Minibinder variants against the flagellar chaperone FliS

FliS is a bacterial secretion chaperone that holds flagellin before its export. The site used here was a largely helical surface, with hydrophobic side chains bordered by polar and charged ones. The binder was an 84-residue, three-helix minibinder. All structures and binding effects described here were predicted by computation, and none was measured.

Target sequence: MLMNENGFNSYQNNQLEAKAASASPTELIVMLIDGFNDNLIKAKGHMANKRIYEKGEAINRCMNIVIGLDSAIDLQNGGEAAQNLAQLYTYIQSKLLEASSQNSIEVLDEIELLMNNLKEGWQGIS

Starting binder sequence: MSKREQYKEAFVFLYEGAKNVRKFIEENAGDFDPKQREMLENIADLMHYMAINFKRLYHGKEPDPEATKKAAKAFKKIKEVLDR

Folding the sequences together gives this model.
């Protein structure tokens, strides 16, 4: 009962502490992109089933992730690569709003492709 | 690149990233509902507490257990939202 839940929570907390102690910036970014893509898939499912509130919630989670990634970019010191990345994140924000407004799974598919390409780029660095 | 240089680059990215996310939250405070604000704050907290530990590694010190706990707490909150 509570022992199982408390033991499970303690186990989860220990694993999260180990991850936090060892995570690289690349691993943080990949985790956020995975969460983005998971919620993009949820948004597509909600669109297909006309669950408007749940779709909005999933798209908002995607939006918050990409805003966090975009806001973290150091444009002063990152050069051309940082500027290109910021433009891509800004484009994705615009496309998320477009997909939500139009209930367009096709636009969500475009966004997913872009984020998968970004994930592969980050994984290839590490 | 040496480990020490890797720690410095990780510190700079995470420290400046956390600062930039918090600045964005403050500059746009009226644009967020409480759930959106909390998510962005947890991202900034995660970056901030990871940065503390990379700064310590750069100086040859062990990670700070309190910073690790706070990073894990932020990480858990982010995961809970994303896994719904």
């Amino acid at each position: 009962m509570l022992m199982n839940e408390n033991g499970f929570n303690s186990y989860q907390n220990n694993q999260l502490e180990a991850k936090a102690a060892s995570a690289s910036p690349t691993e943080l970014i990949v985790m956020l992109i995975d969460g983005f893509n998971d919620n993009l898939i949820k948004a597509k499912g909600h669109m297909a089933n006309k669950r408007i509130y749940e779709k909005g919630e999933a798209i908002n989670r995607c939006m918050n992730i990409v805003i966090g990634l975009d806001s973290a970019i150091d444009l002063q010191n990152g050069g051309e690569a940082a500027q290109n990345l910021a433009q891509l994140y800004t484009y994705i924000q615009s496309k998320l709003l477009e997909a939500s407004s139009q209930n367009s799974i096709e636009v969500l598919d475009e966004i997913e492709l872009l984020m998968n390409n970004l994930k592969e780029g980050w994984q290839g660095i590490s | 690149m040496s480990k020490r240089e890797q720690y410095k680059e990780a510190f700079v990215f995470l420290y400046e990233g956390a600062k930039n996310v918090r600045k964005f939250i403050e500059e746009n405070a009226g644009d967020f509902d409480p759930k959106q604000r909390e998510m962005l704050e947890n991202i900034a907290d995660l970056m901030h507490y990871m940065a503390i530990n990379f700064k310590r590694l750069y100086h040859g010190k062990e990670p700070d257990p309190e910073a690790t706990k706070k990073a894990a707490k932020a990480f858990k909150k982010i995961k809970e939202v994303l896994d719904r």

Each variant was made from the running best and compared with it. Residues belong to the binder unless marked as FliS or target residues.

V21I+K35E changed a helix 1 valine that lay against target S71 and A72, and a helix 2 lysine that formed a salt bridge with target E57. Computed binding went up sharply, and this variant became the running best. I21 kept the same partners, while E35 only grazed FliS R61 and N64. Elsewhere, F13 reached target W122, I43 target L32, and M50 target L28. The extra carbon at position 21 may have seated the helix better, though this pair alone could not assign credit.

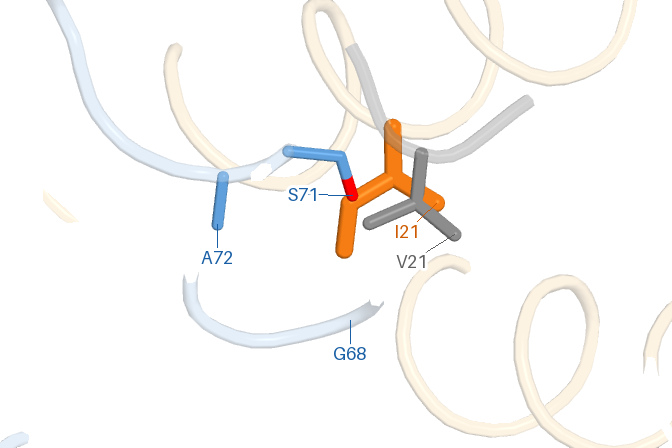
V21I beside FliS G68, S71 and A72, with the old side chain gray, the new one orange and target residues blue. Throughout, dashed lines are the polar contacts of just the one model drawn; the text follows the consensus of the predictions, so the two can differ.

F24R+I43T replaced a phenylalanine resting on target I67 and S71 and an isoleucine touching target L32. The calculation strongly disfavored the pair and gave no reliable placement of the binder. Putting polar groups against hydrophobic partners was a plausible cause.

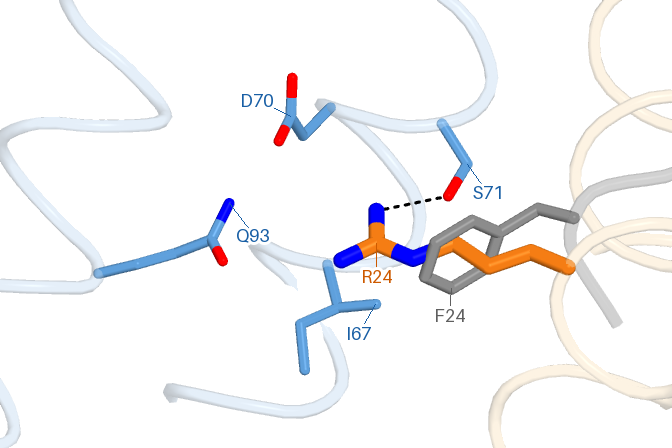
F24R with FliS I67, D70, S71 and Q93.

I21V+K79L shortened the side chain on target S71 and A72 and replaced a helix 3 lysine that had no stable partner. The predicted effect was strongly negative. V21 lost target S71, F13 lost target W122, and L79 only brushed target L16, suggesting looser packing along helix 1.

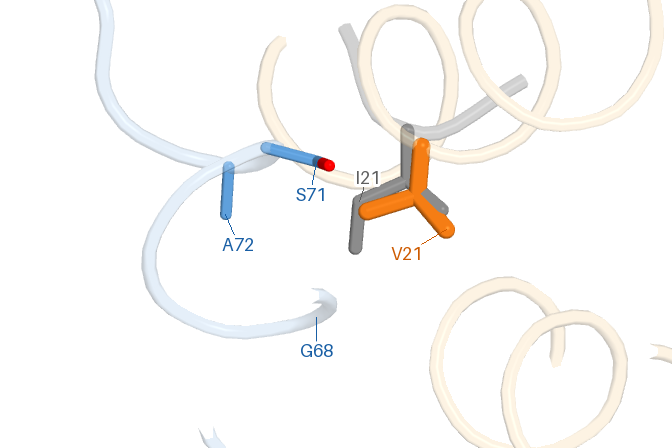
I21V with FliS G68, S71 and A72.

L40V+A72V altered a helix 2 leucine on target I67 and a helix 3 alanine against target L16 and E17. Computed binding fell steeply. V40 met FliS N64 instead of I67, and V72 retained only FliS E17. Either loss of a hydrophobic partner could have mattered.

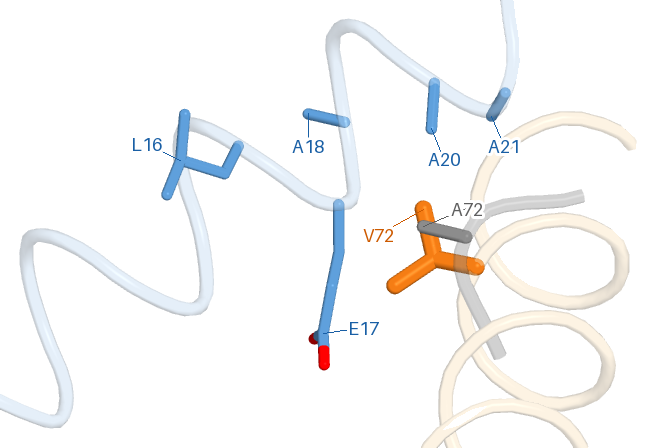
Binder A72V with FliS L16, E17, A18, A20 and A21.

E35Q removed the charge from a side chain at the fringe of target R61 and N64. Predicted binding was essentially unchanged, and E35 stayed. Q35 skimmed FliS N60 and N64, so the negative charge apparently contributed little in this pose.

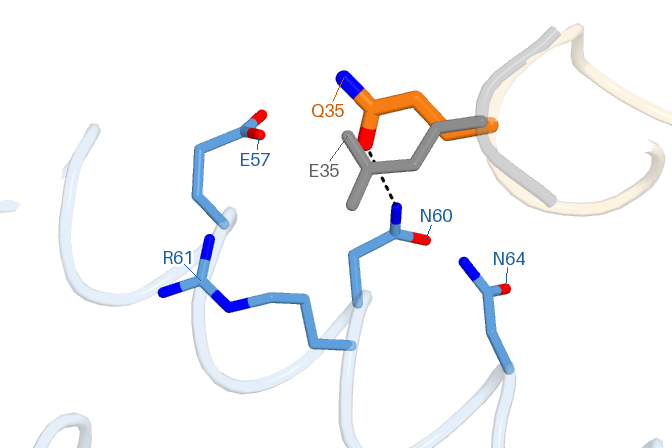
E35Q with FliS E57, N60, R61 and N64.

I21V+M47L changed the isoleucine on target S71 and A72 together with a helix 2 methionine spanning target L28 and A72. The variant was expected to be a much weaker binder, and its pose was uncertain. Both replacements had less reach, which may have thinned the packing around FliS A72.

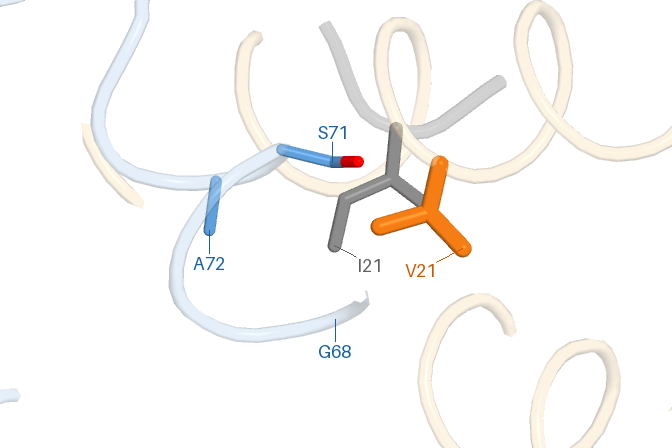
I21V near FliS G68, S71 and A72.

I43L+V81Q modified the helix 2 contact with target L32 and the helix 3 contact with target R61. It was heavily disfavored by the calculation. L43 kept FliS L32 and added G68, whereas Q81 hardly reached FliS R61. Altered branching at 43 or lost nonpolar packing at 81 could have been responsible.

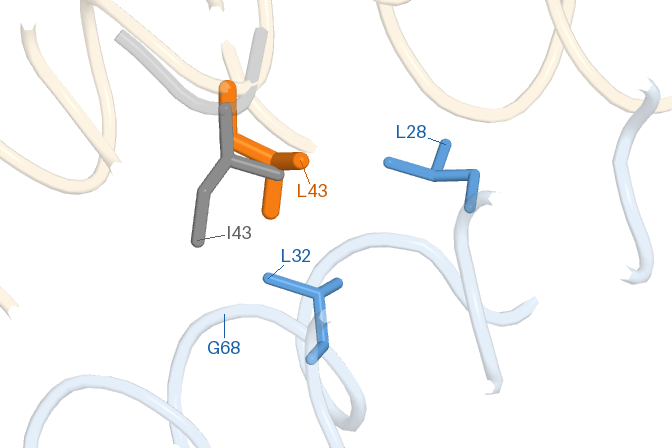
I43L with FliS L28, L32 and G68.

M50A+L82F replaced a methionine on target A23 and L28, and a leucine that touched target I65 while its backbone hydrogen-bonded to target N39 and K42. Computed binding dropped far, with no dependable pose. Alanine may have left a gap, or phenylalanine may have crowded the end of helix 3.

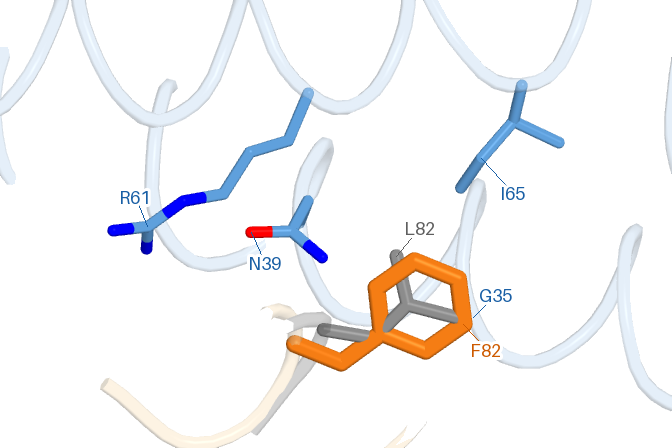
L82F with FliS G35, N39, R61 and I65.

A72G removed the binder methyl group facing target L16 and E17. The predicted effect was neutral, and alanine was retained. Glycine made only faint contact with FliS E17 and A20, suggesting that the methyl group supplied little.

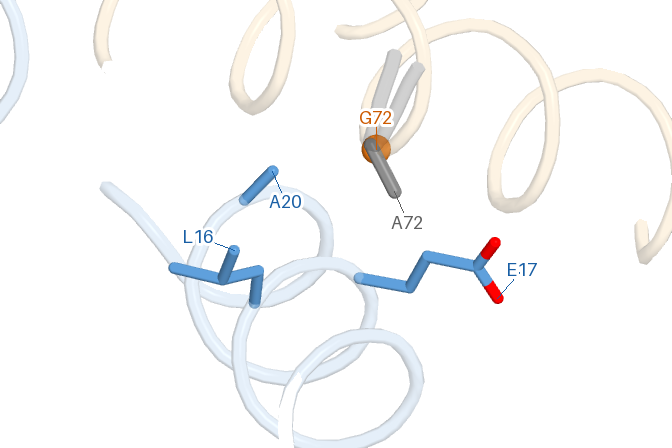
Binder A72G with FliS L16, E17 and A20.

F13S exchanged a helix 1 ring that lay against target P25, I29 and W122 for a small hydroxyl side chain. The predicted effect was large and negative, and the binder could not be placed with confidence. Serine probably could not cover this hydrophobic patch.

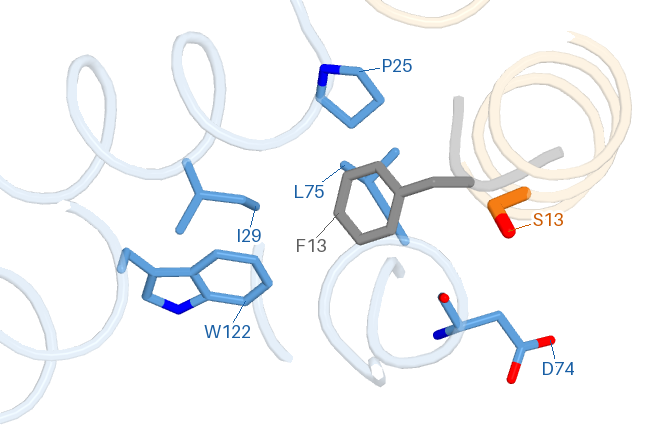
F13S with FliS P25, I29, D74, L75 and W122.

L46F+A71I enlarged a helix 2 leucine on target L28 and a helix 3 alanine just within reach of target A20. The calculation strongly disfavored it and left the pose unresolved. Added bulk at either position may have obstructed the fit.

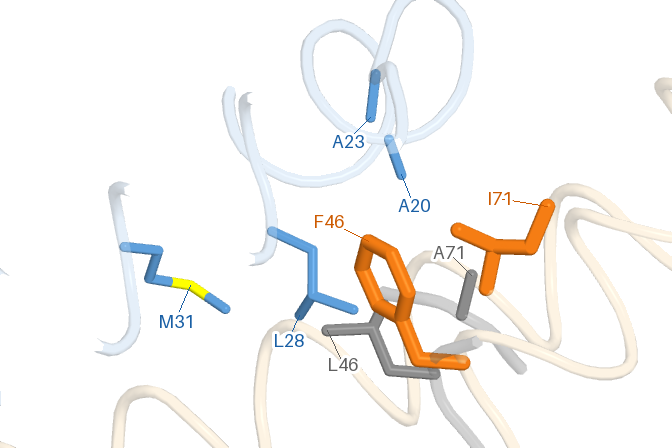
L46F+A71I with FliS A20, A23, L28 and M31.

L40F+R84E changed the leucine on target I67 and the terminal arginine, whose backbone hydrogen-bonded to target K42. Computed binding went down substantially. F40 spread across FliS N64, I67 and G68, and E84 kept the backbone bond while adding a salt bridge to FliS R61. However, M39 lost target N64, I43 target L32, and T68 target E17. The local gains seemed to come at the expense of packing elsewhere.

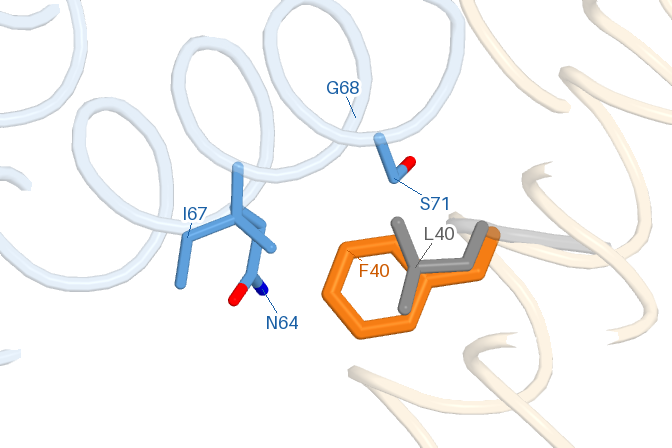
L40F with FliS N64, I67, G68 and S71.

I21R+Q36E put charges in place of the isoleucine on target S71 and A72 and a glutamine hydrogen-bonded to target N64. This was expected to be a far weaker binder. R21 hydrogen-bonded to the backbone of FliS I67 and D70, and E36 to FliS N60. The binder shifted, bringing Q6 and Y7 onto target I125 and taking F13 off target P25 and I29. The new bonds may not have repaid the cost of partly burying charge.

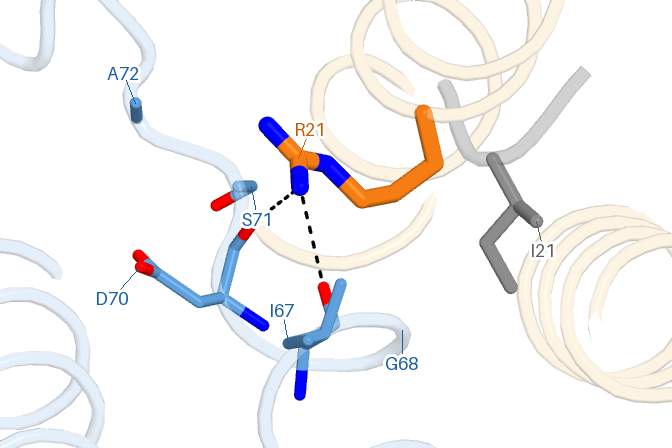
I21R with FliS I67, G68, D70, S71 and A72.

A10V+G17F added bulk to helix 1, where alanine touched target P25 and glycine lightly met target A72. Predicted binding fell markedly, and no trustworthy pose emerged. There may have been too little room, particularly for a ring in place of glycine.

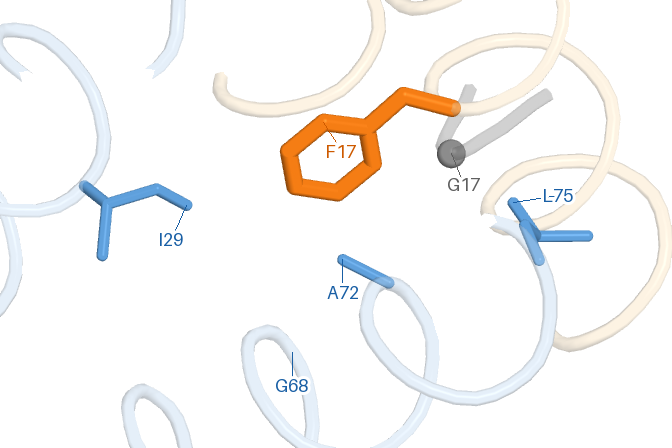
G17F with FliS I29, G68, A72 and L75.

L46F, on its own, replaced the leucine against target L28. The predicted effect was strongly negative. F46 still touched FliS L28, while M39 gained target I65 and T68 lost target E17. These modest changes did not explain the size of the drop.

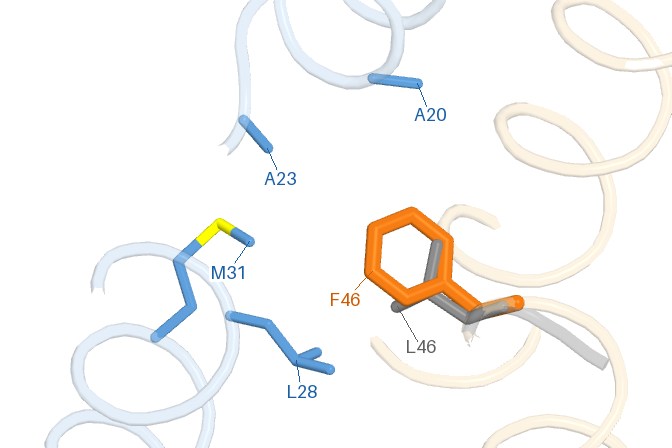
L46F with FliS A20, A23, L28 and M31.

I21V alone trimmed the side chain against target S71 and A72. Computed binding went down sharply. V21 kept only FliS A72, and F13 again lost target W122. This isolated position 21 and suggested that isoleucine supplied much of the gain from V21I+K35E.

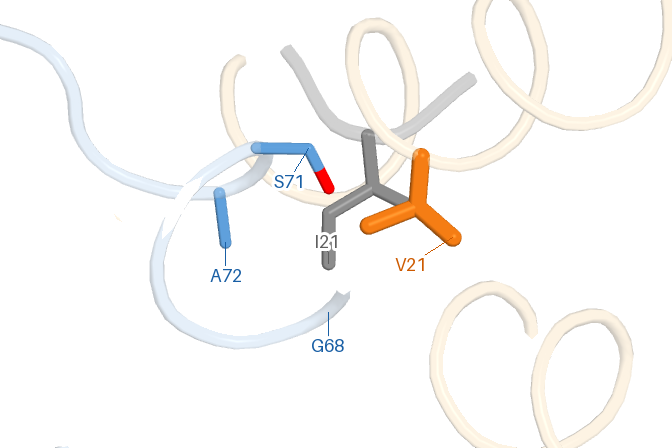
I21V alongside FliS G68, S71 and A72.

M50V put a short, branched side chain in place of the helix 2 methionine on target A23 and L28. It was favored by the calculation and became the running best. V50 nestled against FliS P25, L28 and I29 in a shifted pose. Q6 and Y7 reached target I125, and K3 hydrogen-bonded to the backbone of target S126, while A10 left target P25 and F13 left target P25 and I29. Compact valine may have allowed a better overall seating while preserving hydrophobic contact.

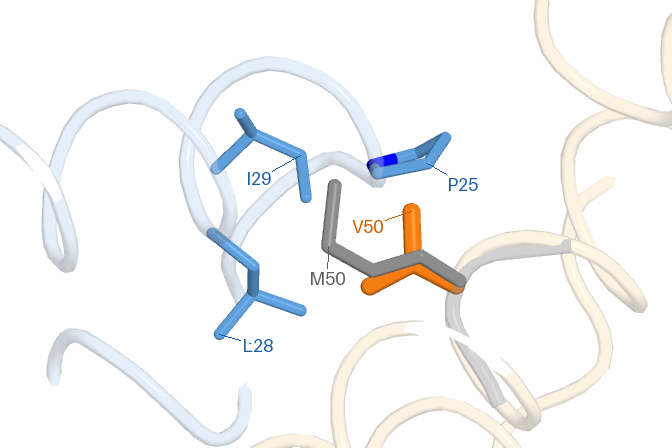
M50V with FliS P25, L28 and I29, the old binder laid onto the new pose.

Q6T+N20V altered helix 1 at a glutamine touching target I125 and an asparagine that lay on target A72 and hydrogen-bonded to its backbone. The variant was expected to bind much more weakly. T6 kept its partner, but V20 moved to FliS S71, while I21 lost target A72 and F24 lost target S71. Valine's side chain cannot hydrogen-bond, a likely factor that was not tested separately.

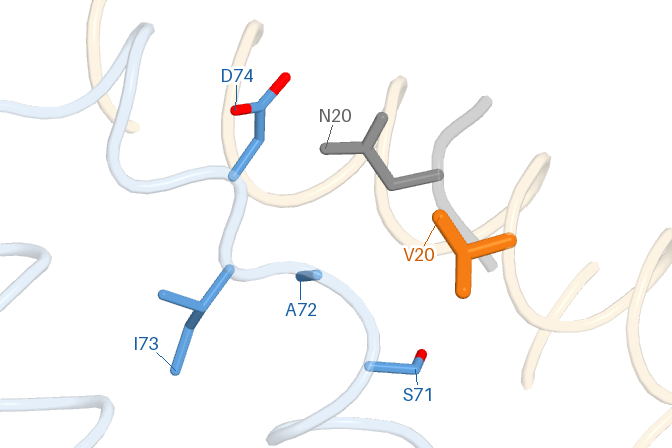
N20V with FliS S71, A72, I73 and D74.

T68M+A72L enlarged helix 3 residues that touched target A21 and A20, respectively. Computed binding stayed about level, and the pair was not kept. M68 stretched over FliS A20, A23, S24, P25 and L28, and L72 over FliS L16, K19, A20 and L28. The salt bridge to target E17 passed from K76 to K69, and K79 lost target L16, so gains and losses may have cancelled.

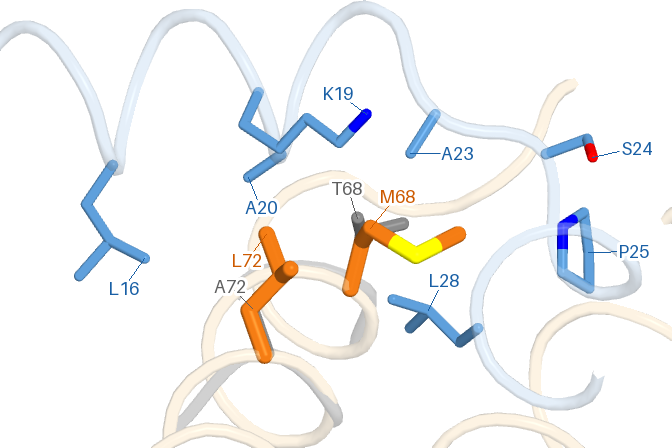
T68M+A72L with FliS L16, K19, A20, A23, S24, P25 and L28.

The best design overall carried V21I+K35E+M50V. Its interface was modelled with confidence, and it was predicted to be a far stronger binder than the start.

Final binder sequence: MSKREQYKEAFVFLYEGAKNIRKFIEENAGDFDPEQREMLENIADLMHYVAINFKRLYHGKEPDPEATKKAAKAFKKIKEVLDR

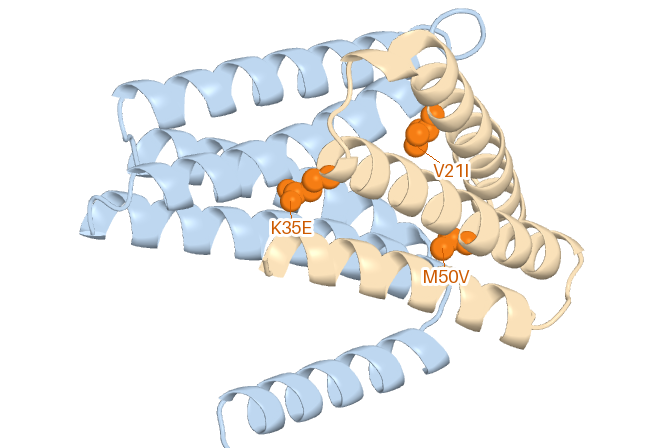
The final complex, with FliS pale blue, the binder pale orange and the side chains of V21I+K35E+M50V as orange spheres.

Overall, the predictions favored a broad hydrophobic face with closely fitted side chains. Single mutations supported isoleucine over valine at 21, valine over methionine at 50, phenylalanine over serine at 13 and leucine over phenylalanine at 46. In the final model, I21 met target G68 and A72, V50 target P25, L28 and I29, F13 target L85 and W122, and L46 target L32. Paired mutations gave less direct support for keeping F24, L40, I43, M47, V81 and L82 as nonpolar contacts, A10 and G17 small, and the amides of N20 and Q36 for hydrogen bonds to target A72 and N64.

Positions 35, 68 and 72 tolerated some changes without predicted benefit. The calculations disfavored variants that put polar or charged groups on the hydrophobic face or added aromatic rings at 17, 40, 46 or 82. They favored side chains whose size and shape suited the whole interface over those that simply touched more of FliS.